# Antibody changes against a barstar family protein

The target is a barstar family protein from Paracoccus, possibly one domain of the full protein.

Target sequence: MTNSLVTIDGDAIPSWQAFHDTFSTKLGFPDFYGRNMDAWIDCMSSLGDADGGLTSVHLAPGEVLTIRVTDQKALQDRHPDIWAGLVDGAAFVNWRAIESGNRALIALAYHD

The site is largely helical. It combines nonpolar residues (W16, M37, I41, P80, A84, F92, W95) with acidic ones (D38, D77, D81, D88, E99) and nearby Q76 and R96. The binder is an antibody Fv.

Starting design: VH: QVQLQQSGAELVKPGASVKLSCKASGYDFTGYFMNWVRQRPEQGLEWIGWIYPSAGYTQYNEKFKGKATLTTDTSSSTAYMQLSRLTSEDSAVYFCARNDFTSPFEYWGQGTLVTVSA VL: DIVMTQSPATLSVTPGDRVSLSCRASQSIDQRLHWYQQKSHESPRLLIKYARILESGIPSRFSGSGSGSDFTLSINSVEPEDVGVYYCQNYLNFRATFGAGTKLELK

This is the structural model for those sequences.
């Protein structure tokens, strides 16, 4: 499933600006994207919304977006706040979906 | 800039309830966690729980389940904590504190003193 | 549940001293350890997040180190204004746990 996988290069994320650039570009966030984690969560929570305007990627019912993170250990060592933000942000998106009676939307996949 | 203004001191009788408020300004109220923290006299900090106003999600420290109830009024950007069945063990200063996914508790209210006295 | 243990309970210092405050987690928490300062009659203030990242506006004499379960807050040269109580905090799985605090006081 071609729209169920996105790859993030941990070495290409030296800042929060780069984090938001990467996700907004790869997932097609709108021009008004607020570039904070609340905005990220709103955009990512819309992955299952077929007519949503917050991402260019739309999951079919039951589909999960796999976010593959390369060089994850280096990201975590250099920027523990950014790595924690990604982990916690993804967990919160999933928790909101599950609390609403839906399935998790995001899986994180990483190795070094 | 970011401010958390808490309600005034409370003097209450055992067995009563009290509702404390934390009015937020200077940011988008619905996009951040609002935490509550208890500090009893000459003691440390105890996390009570948080509320995420955009959907009203809550998380409680097990010790405070049934004691504390967290709510918000998004139209006034105000978080509330109701404390029920008060005893002298509940006499403390209660803080509100904001966090998000990038930072722990970086903004705190000034605290509200609750005194439970017969 | 994760228990945060701080030592010592009280540390008496002279201005200019180099000091270290210890915080230990009962299990590994990676870098999810934060430090707060509380001066008398004030709200707590965030000093350090994620073990070692200094919060904006905090003097550079403060630093943090550690990962896993053992963490240290260091003050290179204590100033009189540093008197207060220092708390470590774990924030994991959307739950916060504070240590009991270390009181820093002047001799």

H: and L: mark the binder's heavy and light chains, and target residues have no prefix. Numbering is sequential along each chain. All structures and shifts in binding here are computed, and none has been checked by experiment. Each step modifies the incumbent, the best design so far, and is compared with it.

## Step 1: H:D28T + L:D30S + L:R52S

Predicted affinity is about the same, so the starting design remains the incumbent. H:T28 removes a negative charge near D38, and L:S30 forms a hydrogen bond to Q76, which the aspartate only grazed. L:S52, however, gives up the arginine's hydrogen bond to the D77 backbone. These effects may cancel, or each may be small.

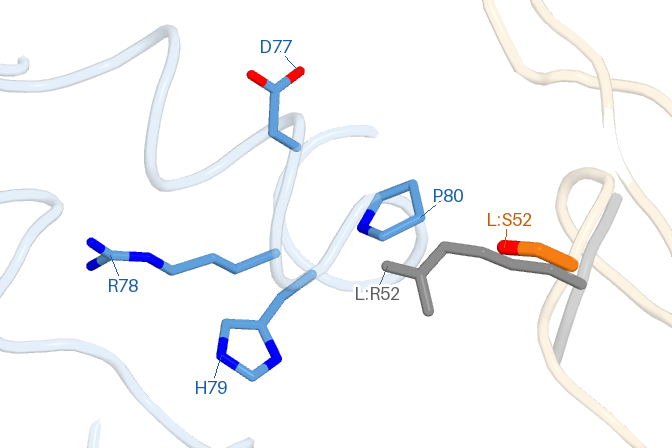
L:R52S beside D77 and P80, with the old side chain gray, the new one orange and target residues blue, as in all close-ups. Throughout, dashed lines are the polar contacts of just the one model drawn; the description keeps to bonds found in a majority of the models.

## Step 2: H:F33L

Computed binding goes down sharply. The phenylalanine in CDR-H1 rests against F92, whereas leucine finds no lasting contact. Neighbors rearrange too: H:W50 picks up F92, H:F101 trades D88 and G89 for D38, and H:T102 moves from W16 to G85. The ring probably both covers F92 and helps position CDR-H3.

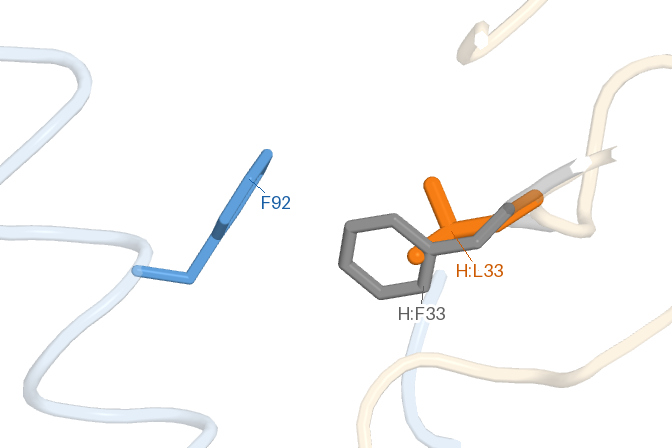
H:F33L and target F92.

## Step 3: L:R32S

This change is expected to hurt badly. In the incumbent, the CDR-L1 arginine lies against A84 and forms a salt bridge with D88. Serine has neither the reach nor the charge for that, which plausibly explains the loss, although the variant cannot be placed reliably on the target.

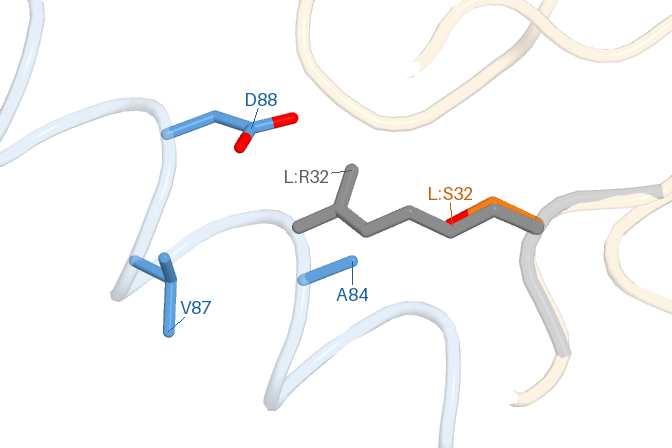
L:R32S near A84, V87 and D88, overlaid on the incumbent's pose.

## Step 4: H:F33T + L:D30E + L:R32N

Predicted affinity is far lower. H:T33 loses F92, while L:N32 loses the D88 salt bridge and only brushes A84. L:E30 stays at the fringe of Q76, and L:Q31 no longer hydrogen-bonds to that residue. Steps 2 and 3 suggest H:33 and L:32 as the likely sources of the drop.

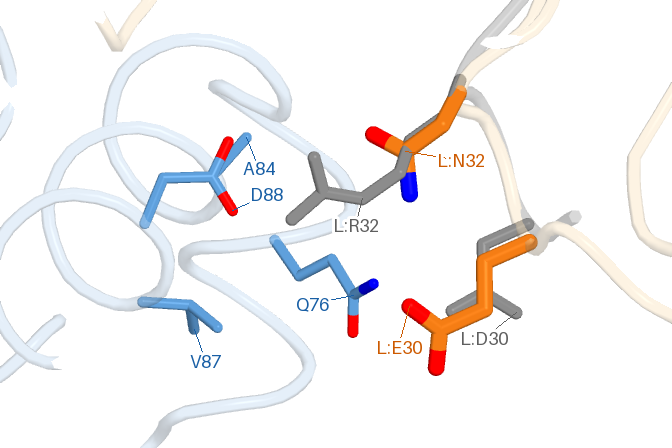
L:R32N and L:D30E with Q76, A84, V87 and D88.

## Step 5: H:Y57W + L:R52W + L:F94N

The variant is expected to be a weaker binder. H:W57 keeps W95 and R96 but exchanges E99 for F92. L:W52 replaces the D77 backbone bond with packing on P80. In CDR-L3, L:N94 abandons the phenylalanine's contacts with D88 and F92. That lost coverage is a plausible cause, but it is not tested alone.

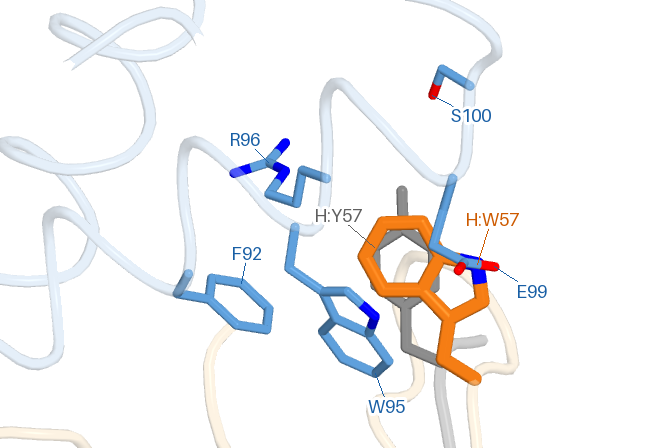
H:Y57W among F92, W95, R96 and E99.

## Step 6: H:F101N

Predicted affinity decreases steeply. This CDR-H3 phenylalanine fills a patch formed by M37, I41, D88, G89 and F92, and asparagine retains only I41. L:R32 also slips off A84, and L:F94 off D88. A small polar amide seems a poor match for this mostly nonpolar surface.

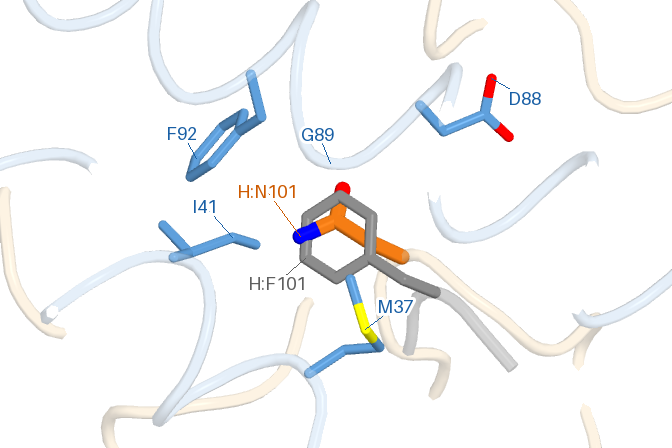
H:F101N with M37, I41, D88, G89 and F92.

## Step 7: H:Y57F + L:R32K + L:I53T

Computed binding goes down by a wide margin. H:F57 shifts from W95 to F92, and L:T53 loses the isoleucine's hold on P80 and D81. L:K32 still pairs with D88 but leaves A84. Keeping that salt bridge is therefore not enough in this combination.

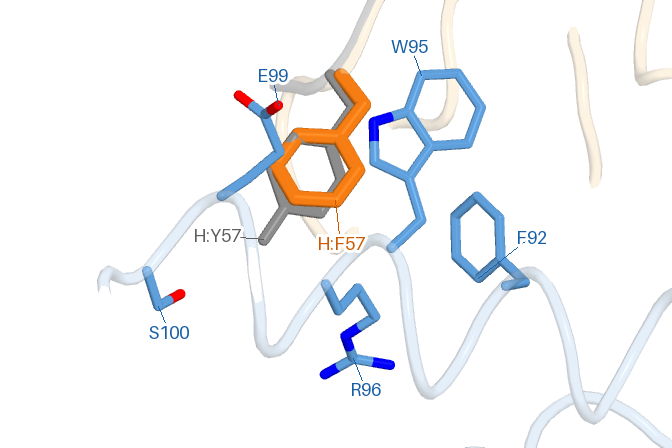
H:Y57F near F92, W95, R96 and E99.

## Step 8: H:F33I + H:Y57P + L:R32K

Predicted affinity is much lower, and no dependable binding geometry emerges. The changes remove the rings that meet F92 and the W95/R96/E99 surface, along with the arginine at D88. Proline may also distort CDR-H2, though the causes cannot be separated.

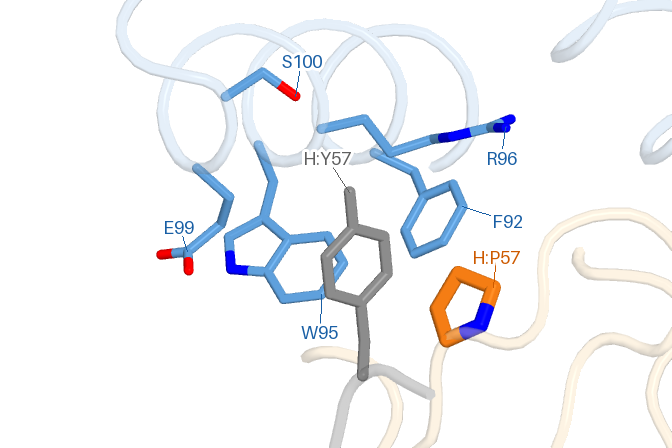
H:Y57P with F92, W95, R96 and E99.

## Step 9: H:F101H + L:R32G + L:F94I

Together these changes are expected to hurt severely. The complex is too uncertain for new contacts to be read. All the replaced side chains touch D88 in the incumbent, and both phenylalanines also meet F92, so the variant probably strips the middle of the interface.

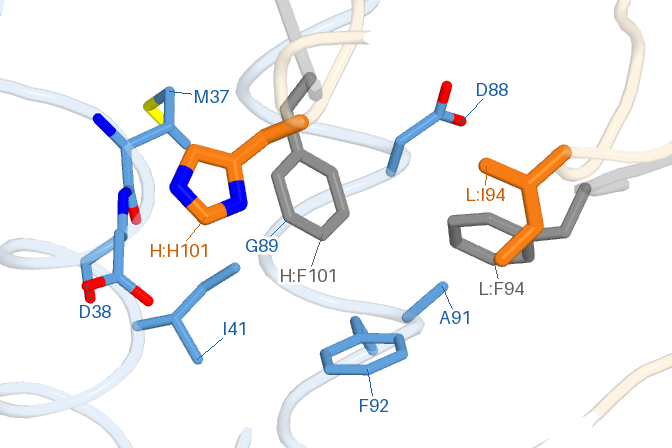
H:F101H and L:F94I around M37, I41, D88 and F92, superimposed on the incumbent's pose.

## Step 10: L:D30G + L:R52N + L:Y91E

Predicted affinity decreases. L:G30 makes no persistent contact, L:N52 merely skims P80 in place of bonding to D77, and the hydrogen bond from L:Q31 to Q76 disappears. L:E91 brings a negative charge close to D88, where the tyrosine had no stable contact, so repulsion may contribute.

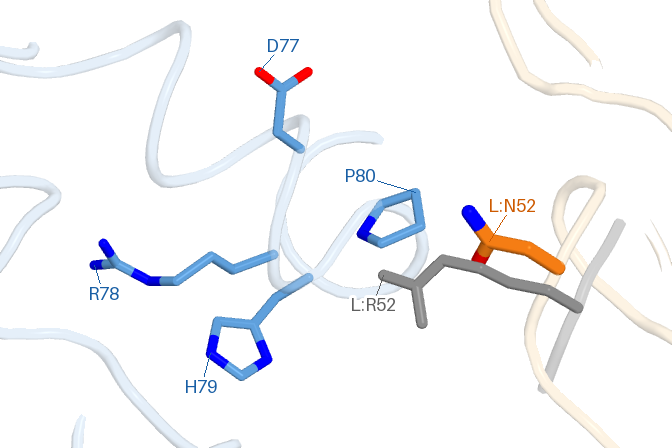
L:R52N beside D77, R78, H79 and P80.

## Step 11: L:I53R

Computed binding goes down. The CDR-L2 isoleucine packs against P80 and D81, and arginine exchanges this for a salt bridge with D81. The ion pair apparently does not repay the lost packing, perhaps because charged groups must shed water to meet.

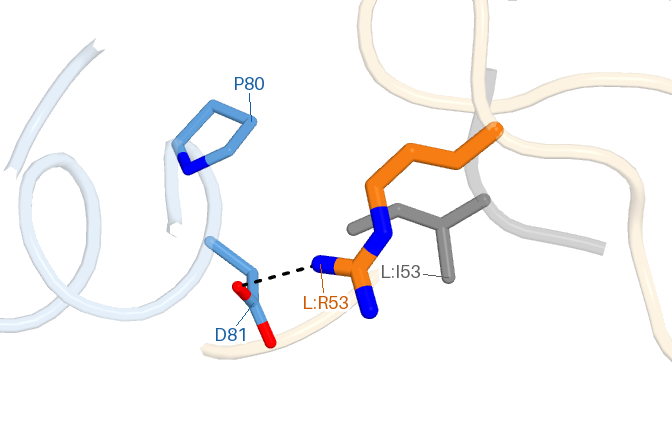
L:I53R with P80 and D81.

## Step 12: H:F101I + L:R52V + L:I53T

This design is expected to be a far weaker binder. H:I101 preserves most of the phenylalanine's contacts but misses G89. L:V52 and L:T53 both disengage from the target, L:Q31 loses its bond to Q76, and L:R32 leaves A84. A loosened light chain could matter as much as the missing ring.

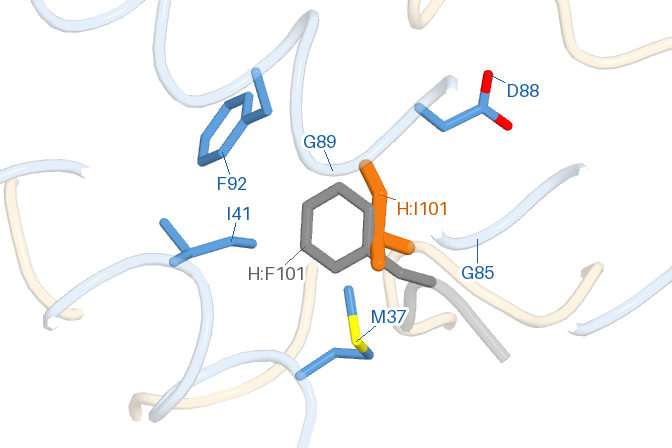
H:F101I against M37, I41, D88, G89 and F92.

## Step 13: H:D28V + H:F101Q + L:I53V

Predicted affinity falls a long way, and the model settles on no trustworthy pose. H:V28 removes the charge near D38, and L:V53 shortens the side chain that meets P80 and D81. By analogy with step 6, the polar amide at H:101 is the leading suspect.

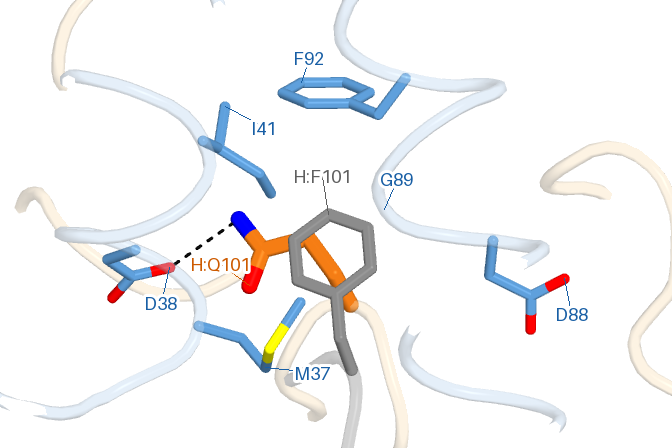
H:F101Q near M37, I41, D88 and F92.

## Step 14: H:Y52W

The change is expected to hurt. Like the CDR-H2 tyrosine, tryptophan hydrogen-bonds to D38 and touches F92, and it adds packing on D38, I41, D42 and R96. H:D28 also ends up away from D38. However, H:W50 moves from W95 to F92 and H:T102 loses W16, so the larger ring may gain its contacts at its neighbors' expense.

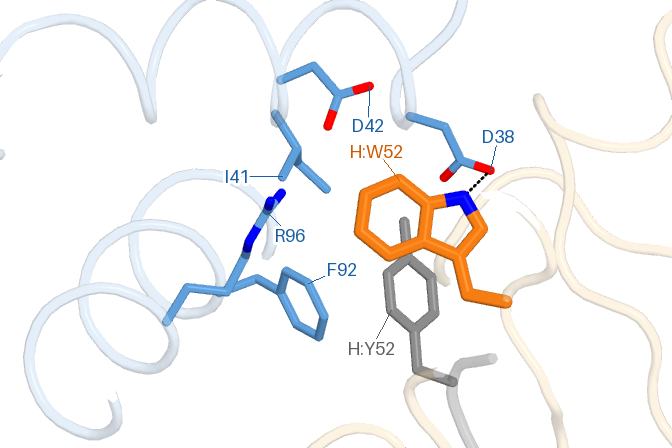
H:Y52W with D38, I41, D42, F92 and R96.

## Step 15: L:R52F

Predicted affinity is higher, and this variant becomes the incumbent. The arginine's bond to the D77 backbone gives way to packing on P80, and L:D30 gains a hydrogen bond to Q76. Aromatic faces often sit well on proline, which may explain the gain. Tryptophan also reaches P80 in step 5, but the accompanying changes obscure its own effect.

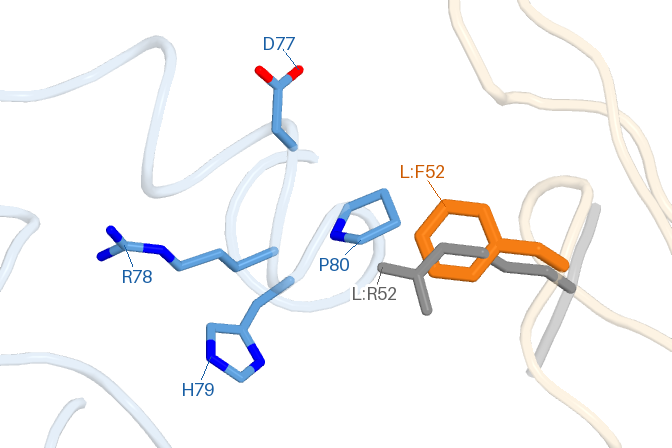
L:R52F beside D77, R78, H79 and P80.

## Step 16: H:W50L + L:Q31I + L:F52I

Against the new incumbent, computed binding goes down heavily, with no reliable placement of the antibody. L:I31 cannot make glutamine's hydrogen bond to Q76, and L:I52 removes the ring on P80. H:W50 only grazes F92 in the incumbent, but its bulk may support nearby loops.

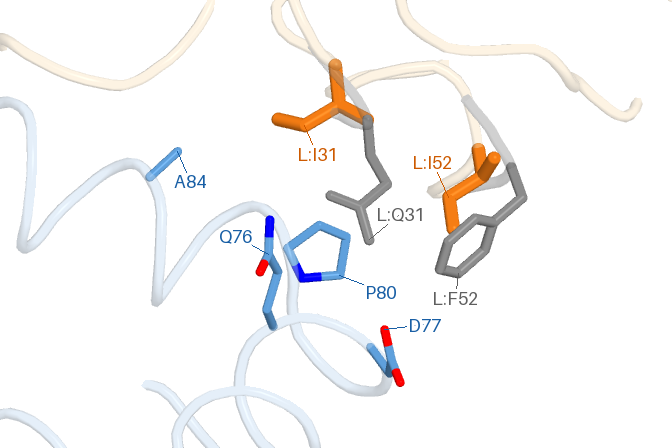
L:Q31I and L:F52I with Q76, D77, P80 and A84.

## Step 17: H:Y52I + H:F101W + L:Y50D

Predicted affinity is far lower, and the bound arrangement is unresolved. H:I52 lacks the hydroxyl that bonds to D38, and H:W101 may crowd the M37/I41 patch. L:D50 puts an acid where tyrosine covers P80, D81 and A84, risking repulsion from D81. Any of these could contribute.

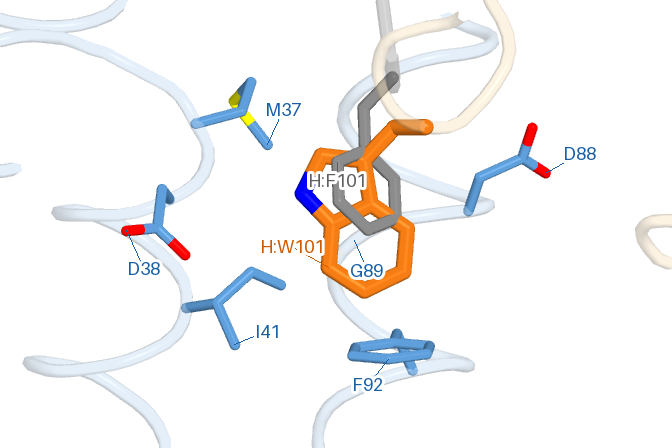
H:F101W near M37, I41, D88 and F92, laid over the incumbent's pose.

## Step 18: H:S54R + H:A55T + L:Q31Y

Predicted affinity increases, and all three changes are kept. H:S54 and H:A55 had no sustained contacts. Now H:R54 lies against D38 and forms a salt bridge with it, while H:T55 lightly touches F92 and R96. L:Y31 keeps P80, packs on Q76 and D77, and hydrogen-bonds to D77 instead of Q76. H:Y57 picks up E99, and L:D30 loses its bond to Q76. The new ion pair and broader ring contact are both plausible contributors, but neither is isolated.

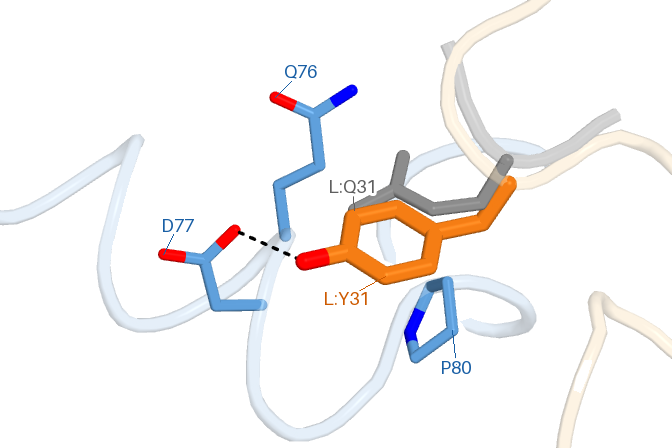
L:Q31Y with Q76, D77 and P80.

## The resulting design

The best design overall carries H:S54R + H:A55T + L:Q31Y + L:R52F. Its predicted affinity is higher than that of the start, and its interface is modelled with confidence.

Final design: VH: QVQLQQSGAELVKPGASVKLSCKASGYDFTGYFMNWVRQRPEQGLEWIGWIYPRTGYTQYNEKFKGKATLTTDTSSSTAYMQLSRLTSEDSAVYFCARNDFTSPFEYWGQGTLVTVSA VL: DIVMTQSPATLSVTPGDRVSLSCRASQSIDYRLHWYQQKSHESPRLLIKYAFILESGIPSRFSGSGSGSDFTLSINSVEPEDVGVYYCQNYLNFRATFGAGTKLELK

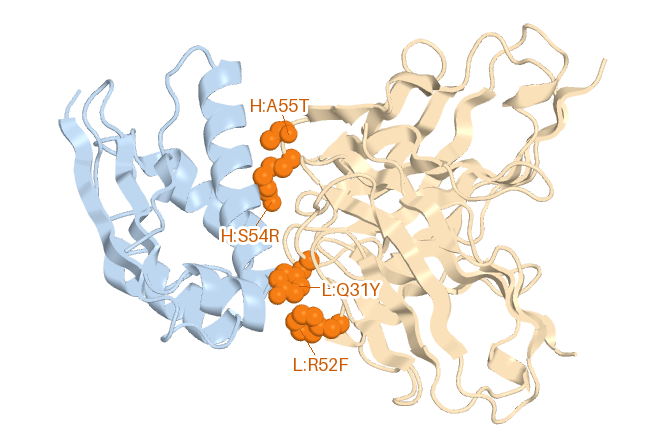
The final complex, with the target pale blue, the binder pale orange and side chains that differ from the start as orange spheres.

## What the target wants

The predictions favor an aromatic core, with H:F101 in the M37/I41/G89/F92 patch and H:F33 on F92, alongside the long, positive L:R32 reaching D88. Single replacements at each of these positions sharply lower computed binding. At H:52, tyrosine is preferred to tryptophan beside D38. H:W50, H:Y57, L:Y50 and L:F94 add further ring contacts, though they are only ever changed in combination.

Around P80, the predictions favor nonpolar packing from L:F52 and L:I53. Tyrosine at L:31 and arginine at H:54, facing D38, are supported as part of a group with H:T55.

They argue against shrinking the core rings or making them polar, shortening L:R32 and, more tentatively, placing acids near D81 or D88. They also caution against giving up existing packing for a new salt bridge or a bulkier ring, since added contacts can come with lower predicted affinity.